Interviewer: The target is a type II toxin-antitoxin system mRNA interferase toxin of the RelE/StbE family.

Target sequence: MTGKTVKIEFSSAFSRHLKKLNPQIRKKLPALMVIFSGDPFHRRLKTHKLTGKLKDKYTFSLAPNLRIVFTFIDNNQTALFIDIGAHNQVYR

Starting nanobody, numbered sequentially along the chain: QLQLVESGGGLVQAGGSMRLSCAASGSISGYAMGWHRQAPGKQRELVAAIVREFAVYDDSVKGRFTISRDNTKNTVYLQMNSLKVEDTAVYYCARLTSGDGDPSYWGQGTQVTVSS

Here is the predicted structure of the unmutated complex.
């Protein structure tokens, strides 16, 4: 996958989870989104592709025990943020 | 290619306010947009960036500057309040293209001069 600039869109599920996050953790998201929009695979994000039930999806790190799940749409021009949560919750 | 044109700069007294505009020739929806500034003899530095409804600010401008966008007009704004002489710089609008904030394109810039 390339380091190309991408648009960011939120699913309704992602938006709902975002509103429920701990405010201290939620404050980290804007800076990470700026990095992500320029390169979804930037080293600081620790992005990796998921396997098994979540094949064709990716995660990146928001906090030590919290990850964001996303997928590419529109011929990889857009990253759709699908879910956010603790490790056990995003892999189910 | 995307073209960015800044406007709204000028001379202002310390403590005053000013609003910069950045008109884009195409859609900016979903992309990270930013304002940088370059003071005489200094390197260009990121002042503010916006992705969707989320904004980040350099510590030197937090609480005084507000970045916003109007996607229907393809325009990004920087509202600058409580201006200080130290804010004197050329201000550039950019679409950010790297994780380190390096933009693929800058506008020509607009001069902001804050007098004491």
């Amino acid at each position: 996958m390339t380091g190309k600039t991408v648009k960011i869109e939120f699913s309704s599920a992602f938006s709902r989870h975002l509103k429920k996050l701990n405010p201290q953790i939620r404050k980290k998201l804007p800076a990470l989104m700026v990095i992500f929009s320029g390169d979804p695979f930037h080293r600081r994000l620790k992005t990796h592709k998921l396997t098994g039930k979540l094949k064709d999806k990716y995660t990146f790190s928001l906090a030590p025990n919290l990850r964001i799940v996303f997928t590419f749409i529109d011929n990889n021009q857009t990253a759709l943020f699908i879910d956010i949560g603790a490790h056990n919750q995003v892999y189910r | 290619q995307l073209q960015l044109v800044e406007s709204g700069g000028g001379l202002v007294q310390a403590g005053g306010s000013m609003r910069l505009s950045c008109a884009a020739s195409g859609s900016i929806s979903g992309y990270a947009m930013g304002w940088h500034r370059q003071a005489p003899g200094k390197q260009r530095e990121l002042v503010a960036a916006i992705v969707r409804e989320f904004a980040v600010y350099d510590d030197s401008v937090k609480g005084r500057f507000t970045i916003s966008r109007d996607n229907t007009k393809n325009t990004v704004y920087l509202q600058m309040n409580s201006l200080k002489v130290e804010d004197t710089a050329v201000y550039y609008c950019a679409r950010l293209t790297s994780g380190d904030g390096d933009p693929s394109y800058w506008g020509q810039g607009t001069q902001v001069t804050v007098s004491s």

Designer: All structures here are computer models, and every effect on binding is predicted by scoring them, not measured.

Interviewer: The first variant changes the binder's G to Q at position 30 and R to Y at position 52. What happens?

Designer: Predicted affinity decreases sharply. In the parent sequence, the best design so far, G30 in CDR1 makes a backbone-to-backbone hydrogen bond with target I8. R52 in CDR2 bonds to the I8 backbone, rests against target I8 and F10, and forms a salt bridge with target E9. The variant cannot be placed reliably, and neither mutation can be blamed alone.

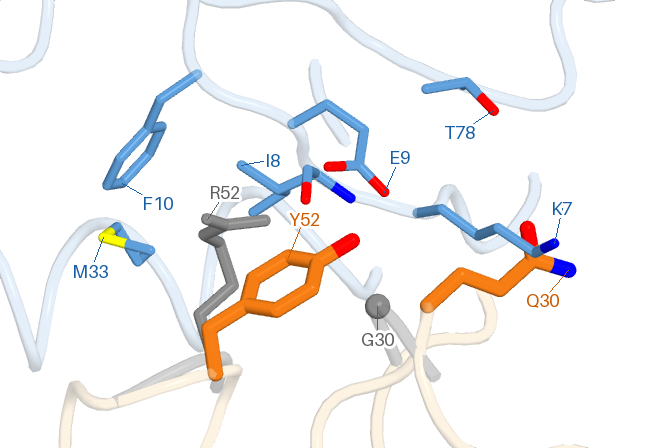
G30Q and R52Y overlaid on the earlier pose, with old side chains gray, new ones orange, and target residues, including I8, E9 and F10, blue. Dashes in these pictures mark polar contacts in a single prediction; the description keeps to bonds found in a majority of the models.

Interviewer: What about R to I at position 52 alone?

Designer: It is far inferior by the score, with no dependable pose. Isoleucine lacks arginine's polar end, and its branch next to the backbone may fit poorly beside target I8 and F10.

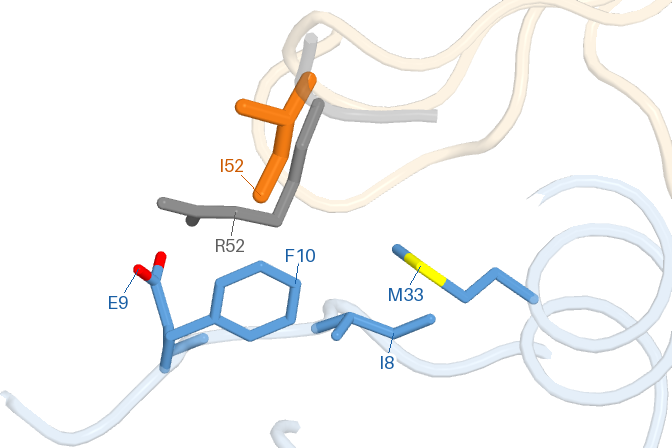
R52I overlaid on the earlier pose, near target I8, E9, F10 and M33.

Interviewer: And V to W at position 51 with V to F at position 56?

Designer: The pair is predicted to destabilize the complex greatly. These CDR2 valines lie against a target helix, V51 at M33 and V34, and V56 at P30 and A31. Aromatic rings may be too bulky there, though the variant's placement is uncertain and the two effects cannot be separated.

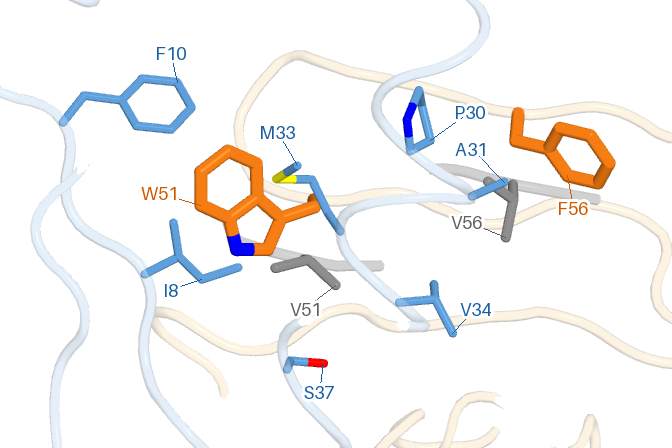
V51W and V56F near target P30, A31, M33 and V34.

Interviewer: How does S to G at position 98 fare?

Designer: Predicted affinity increases, and this becomes the parent sequence. S98 in CDR3 only grazes target V34 and G38, whereas G98 forms a backbone-to-backbone hydrogen bond with G38. Glycine's flexibility probably lets the two loops approach at a suitable angle.

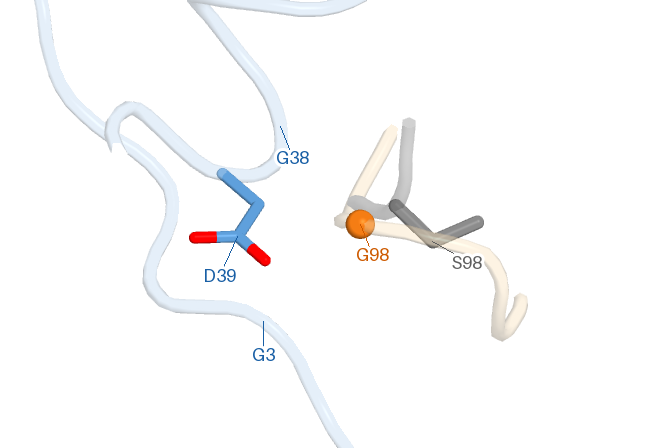
S98G near target G3, G38 and D39.

Interviewer: Next is D to S at position 102.

Designer: Predicted affinity is essentially unchanged, so the parent sequence stays. Neither residue at this CDR3 position keeps a contact with the target.

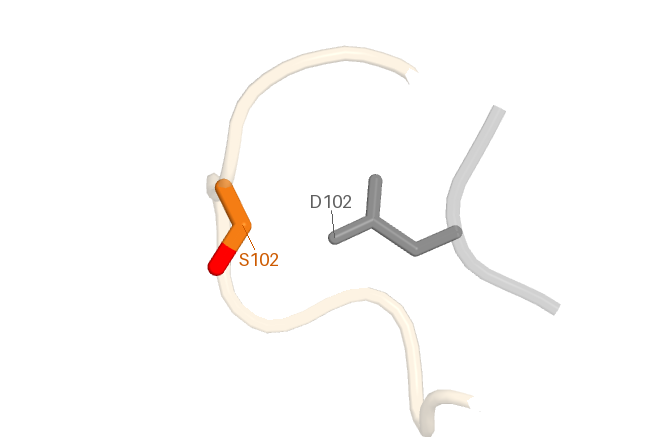
D102S with the old binder overlaid on the new pose and no target residue close enough to draw.

Interviewer: What does G to N at position 30 do?

Designer: It is predicted to destabilize the complex severely, and no reliable pose emerges. Glycine's backbone bond to target I8 may require a close approach or a conformation that a side chain hinders.

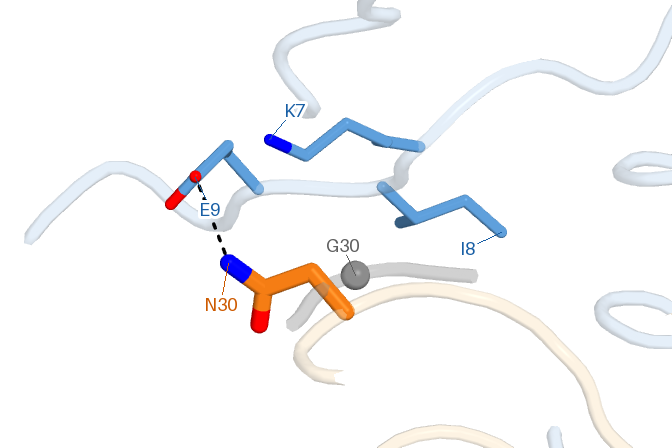
G30N beside target K7, I8 and E9.

Interviewer: And G to E at position 30?

Designer: Predicted affinity again decreases steeply, without a trustworthy pose. Target E9 might repel glutamate, but neutral asparagine also fares badly, so losing glycine is the simpler explanation.

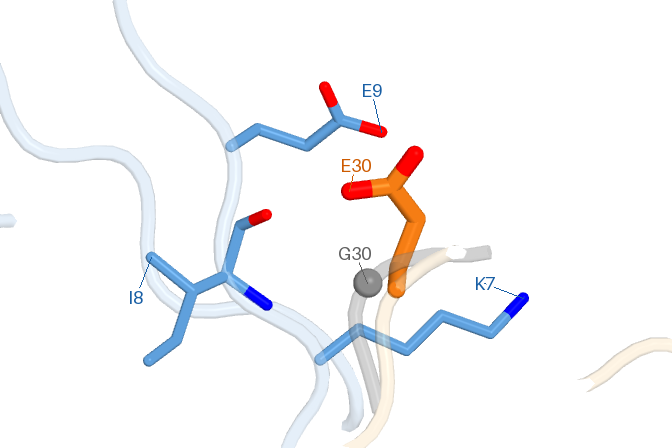
G30E beside target K7, I8 and E9.

Interviewer: One residue over, what about S to Q at position 29?

Designer: The score is about level, and the mutation is not kept. Both side chains merely brush target K7 and E9. Binder A49 loses its contact with target V34, at no evident cost.

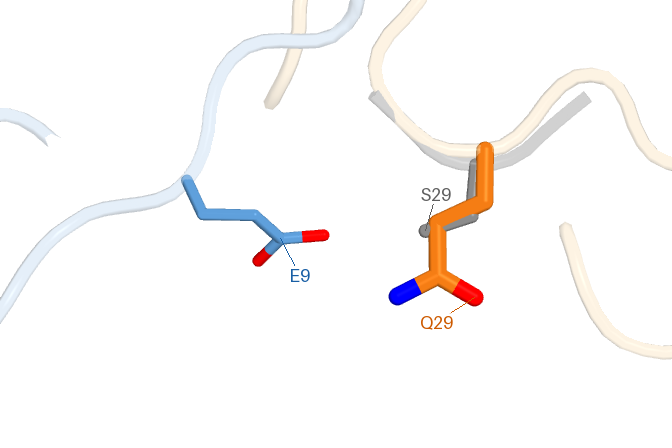
S29Q near target E9.

Interviewer: Now D to S at position 102 comes with P to A at position 103.

Designer: This variant is superior by the score, and both mutations enter the parent sequence. Neither position holds a target contact before or after, and binder A49 slips off target V34, so the contacts don't explain the gain. Since the serine alone is neutral, removing proline may help CDR3 settle, though it could need the serine too.

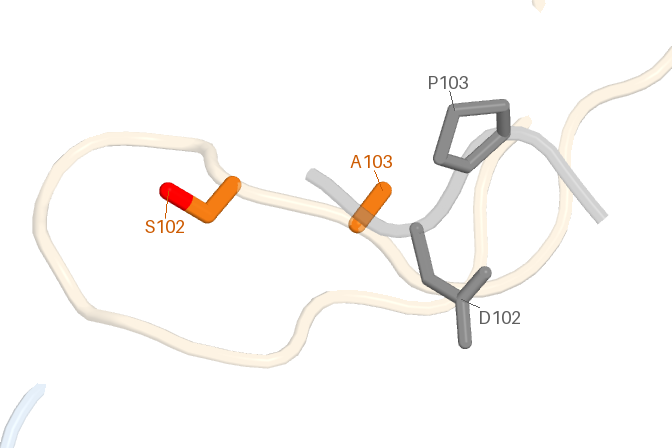
D102S and P103A with the old binder overlaid on the new pose and no target residue in range.

Interviewer: What follows from R to G at position 52 with V to Y at position 56?

Designer: A large decrease in predicted affinity. In the current parent sequence, R52 bonds to the target's I8 backbone and lies against I8, F10 and M33, while glycine scarcely reaches F10. Y56 keeps target A31 but loses P30, and binder Y31 loses target V6. Hydrophobic contact thins in several places, and either mutation could be responsible.

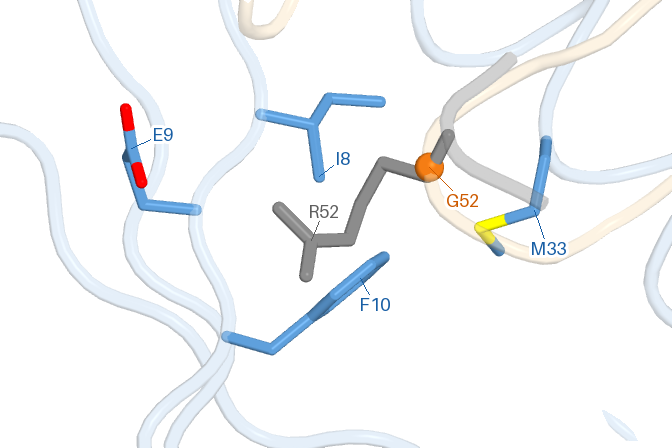
R52G near target I8, E9, F10 and M33.

Interviewer: How about Y to E at position 31?

Designer: That is inferior by the score. The CDR1 tyrosine spans target T5, V6 and K7, but glutamate touches only K7. A charge opposite to the lysine's apparently cannot replace the ring's broad surface.

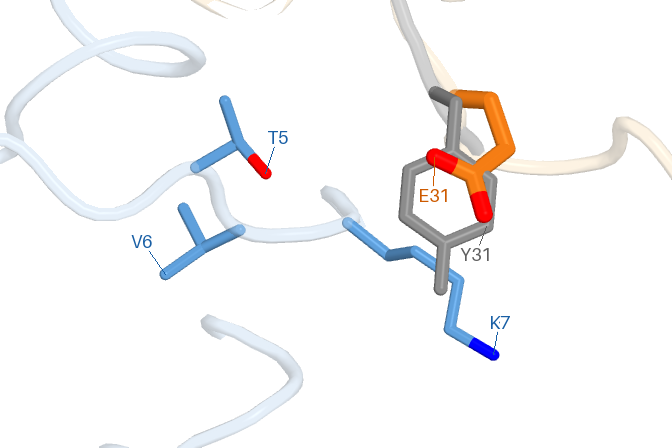
Y31E beside target T5, V6 and K7.

Interviewer: Then R to V at position 52 with G to M at position 99?

Designer: Together they are predicted to destabilize the complex strongly, leaving no credible pose. G99 in CDR3 skims target V34 and I35, where methionine might lack room. Valine branches like isoleucine and may share its difficulty near target I8 and F10, but neither cause is isolated.

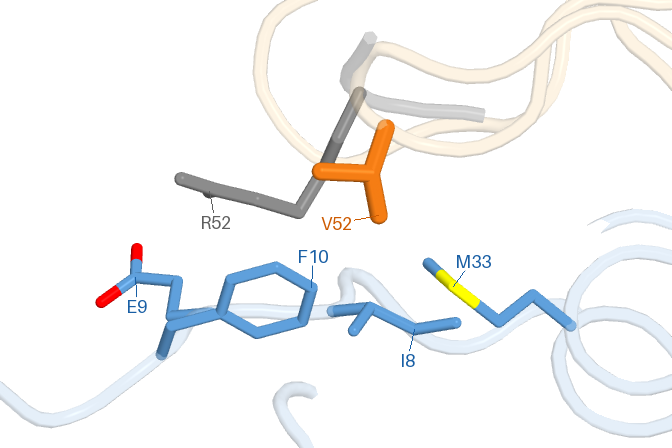
R52V overlaid on the earlier pose, near target I8, E9, F10 and M33.

Interviewer: And R to N at position 52?

Designer: Predicted affinity decreases. Asparagine preserves the hydrogen bond to the target's I8 backbone but gives up the packing against I8, F10 and M33. This suggests that the bond alone cannot make up for lost nonpolar contact.

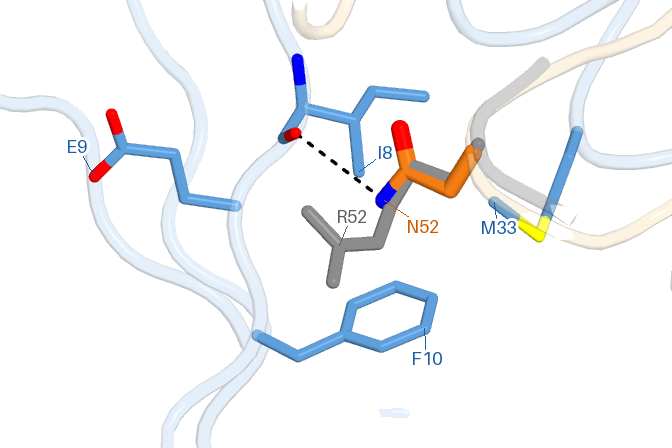
R52N near target I8, E9, F10 and M33.

Interviewer: What of Y to F at position 31 with R to K at position 95?

Designer: The variant roughly ties with the parent sequence and is not carried forward. F31 retains target V6 and K7 while losing T5, so the ring seems to supply most of what tyrosine offers. At position 95 in CDR3, either basic residue makes only glancing contact with target T5.

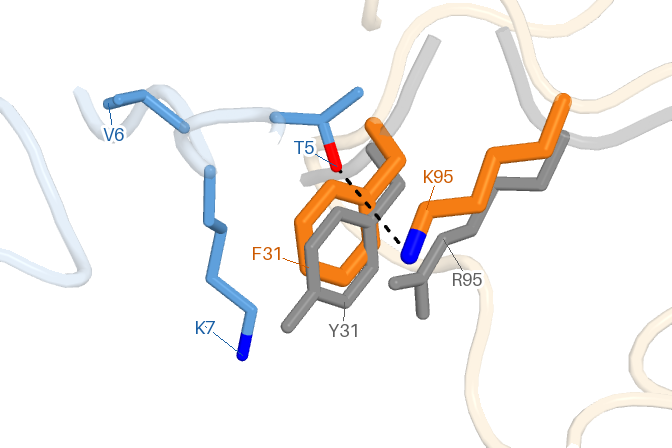
Y31F and R95K near target T5, V6 and K7.

Interviewer: Take E to L at position 53 with R to T at position 95.

Designer: By the score it is far inferior, and its pose is unresolved. E53 in CDR2 hardly meets target F10 and L18, and R95 hardly meets target T5, so direct contacts don't account for the drop. One or both may support the binder's loop shapes.

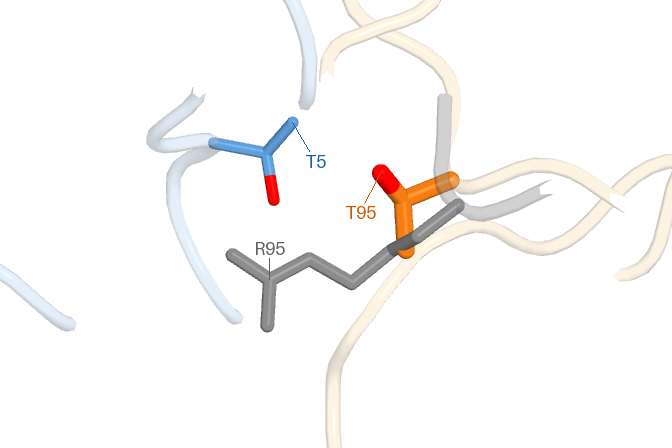
R95T near target T5.

Interviewer: What happens with R to L at position 52?

Designer: It is predicted to stabilize the complex and joins the parent sequence. Leucine gives up the hydrogen bond to target I8 and the contact with M33, but still nestles against I8 and F10. Elsewhere, hydrogen bonds appear between binder A32 and target S37 and between binder T97 and target T5, and the bond from binder G98 to target G38 is regained. Leucine branches farther from the backbone than isoleucine or valine, which may suit this patch and let neighboring loops sit closer.

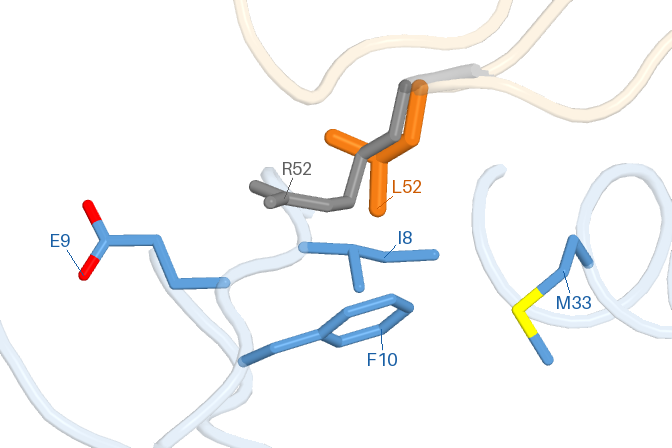
R52L near target I8, E9, F10 and M33.

Interviewer: Which design is best overall?

Designer: That last variant, whose predicted affinity is far above the start's and whose modelled interface is confident. It carries R to L at position 52, S to G at position 98, D to S at position 102 and P to A at position 103.

Final sequence: QLQLVESGGGLVQAGGSMRLSCAASGSISGYAMGWHRQAPGKQRELVAAIVLEFAVYDDSVKGRFTISRDNTKNTVYLQMNSLKVEDTAVYYCARLTGGDGSASYWGQGTQVTVSS

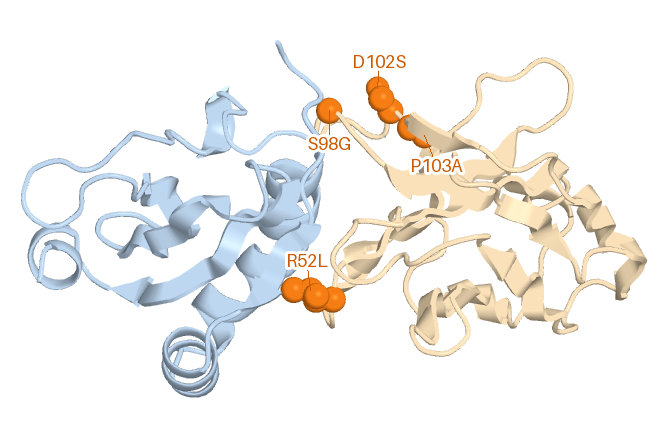
The final complex, with the target pale blue, the binder pale orange and side chains that differ from the start as orange spheres.

Interviewer: What does this target want from a binder?

Designer: Along the target's T5 to I8 stretch, the predictions favor glycine at binder position 30 for backbone pairing and an aromatic ring at 31. At binder position 52, they prefer leucine against target I8 and F10.

The target helix around P30 to V34 is covered by the binder's compact A49, V51 and V56. Binder F54 reaches target F10, L18, L29, P30 and M33, although no variant tests it. In CDR3, T97 bonds to target G3 and T5, and glycine is favored at 98 for its backbone bond to target G38. Binder S102 and A103 help as a pair, apparently indirectly.

The predictions argue against replacing binder G30, putting glutamate at 31, or using isoleucine or asparagine at 52. On evidence from paired mutations only, they also disfavor glycine, valine or tyrosine at 52, large aromatics at 51 and 56, methionine at 99, and removing the charges at 53 and 95 together.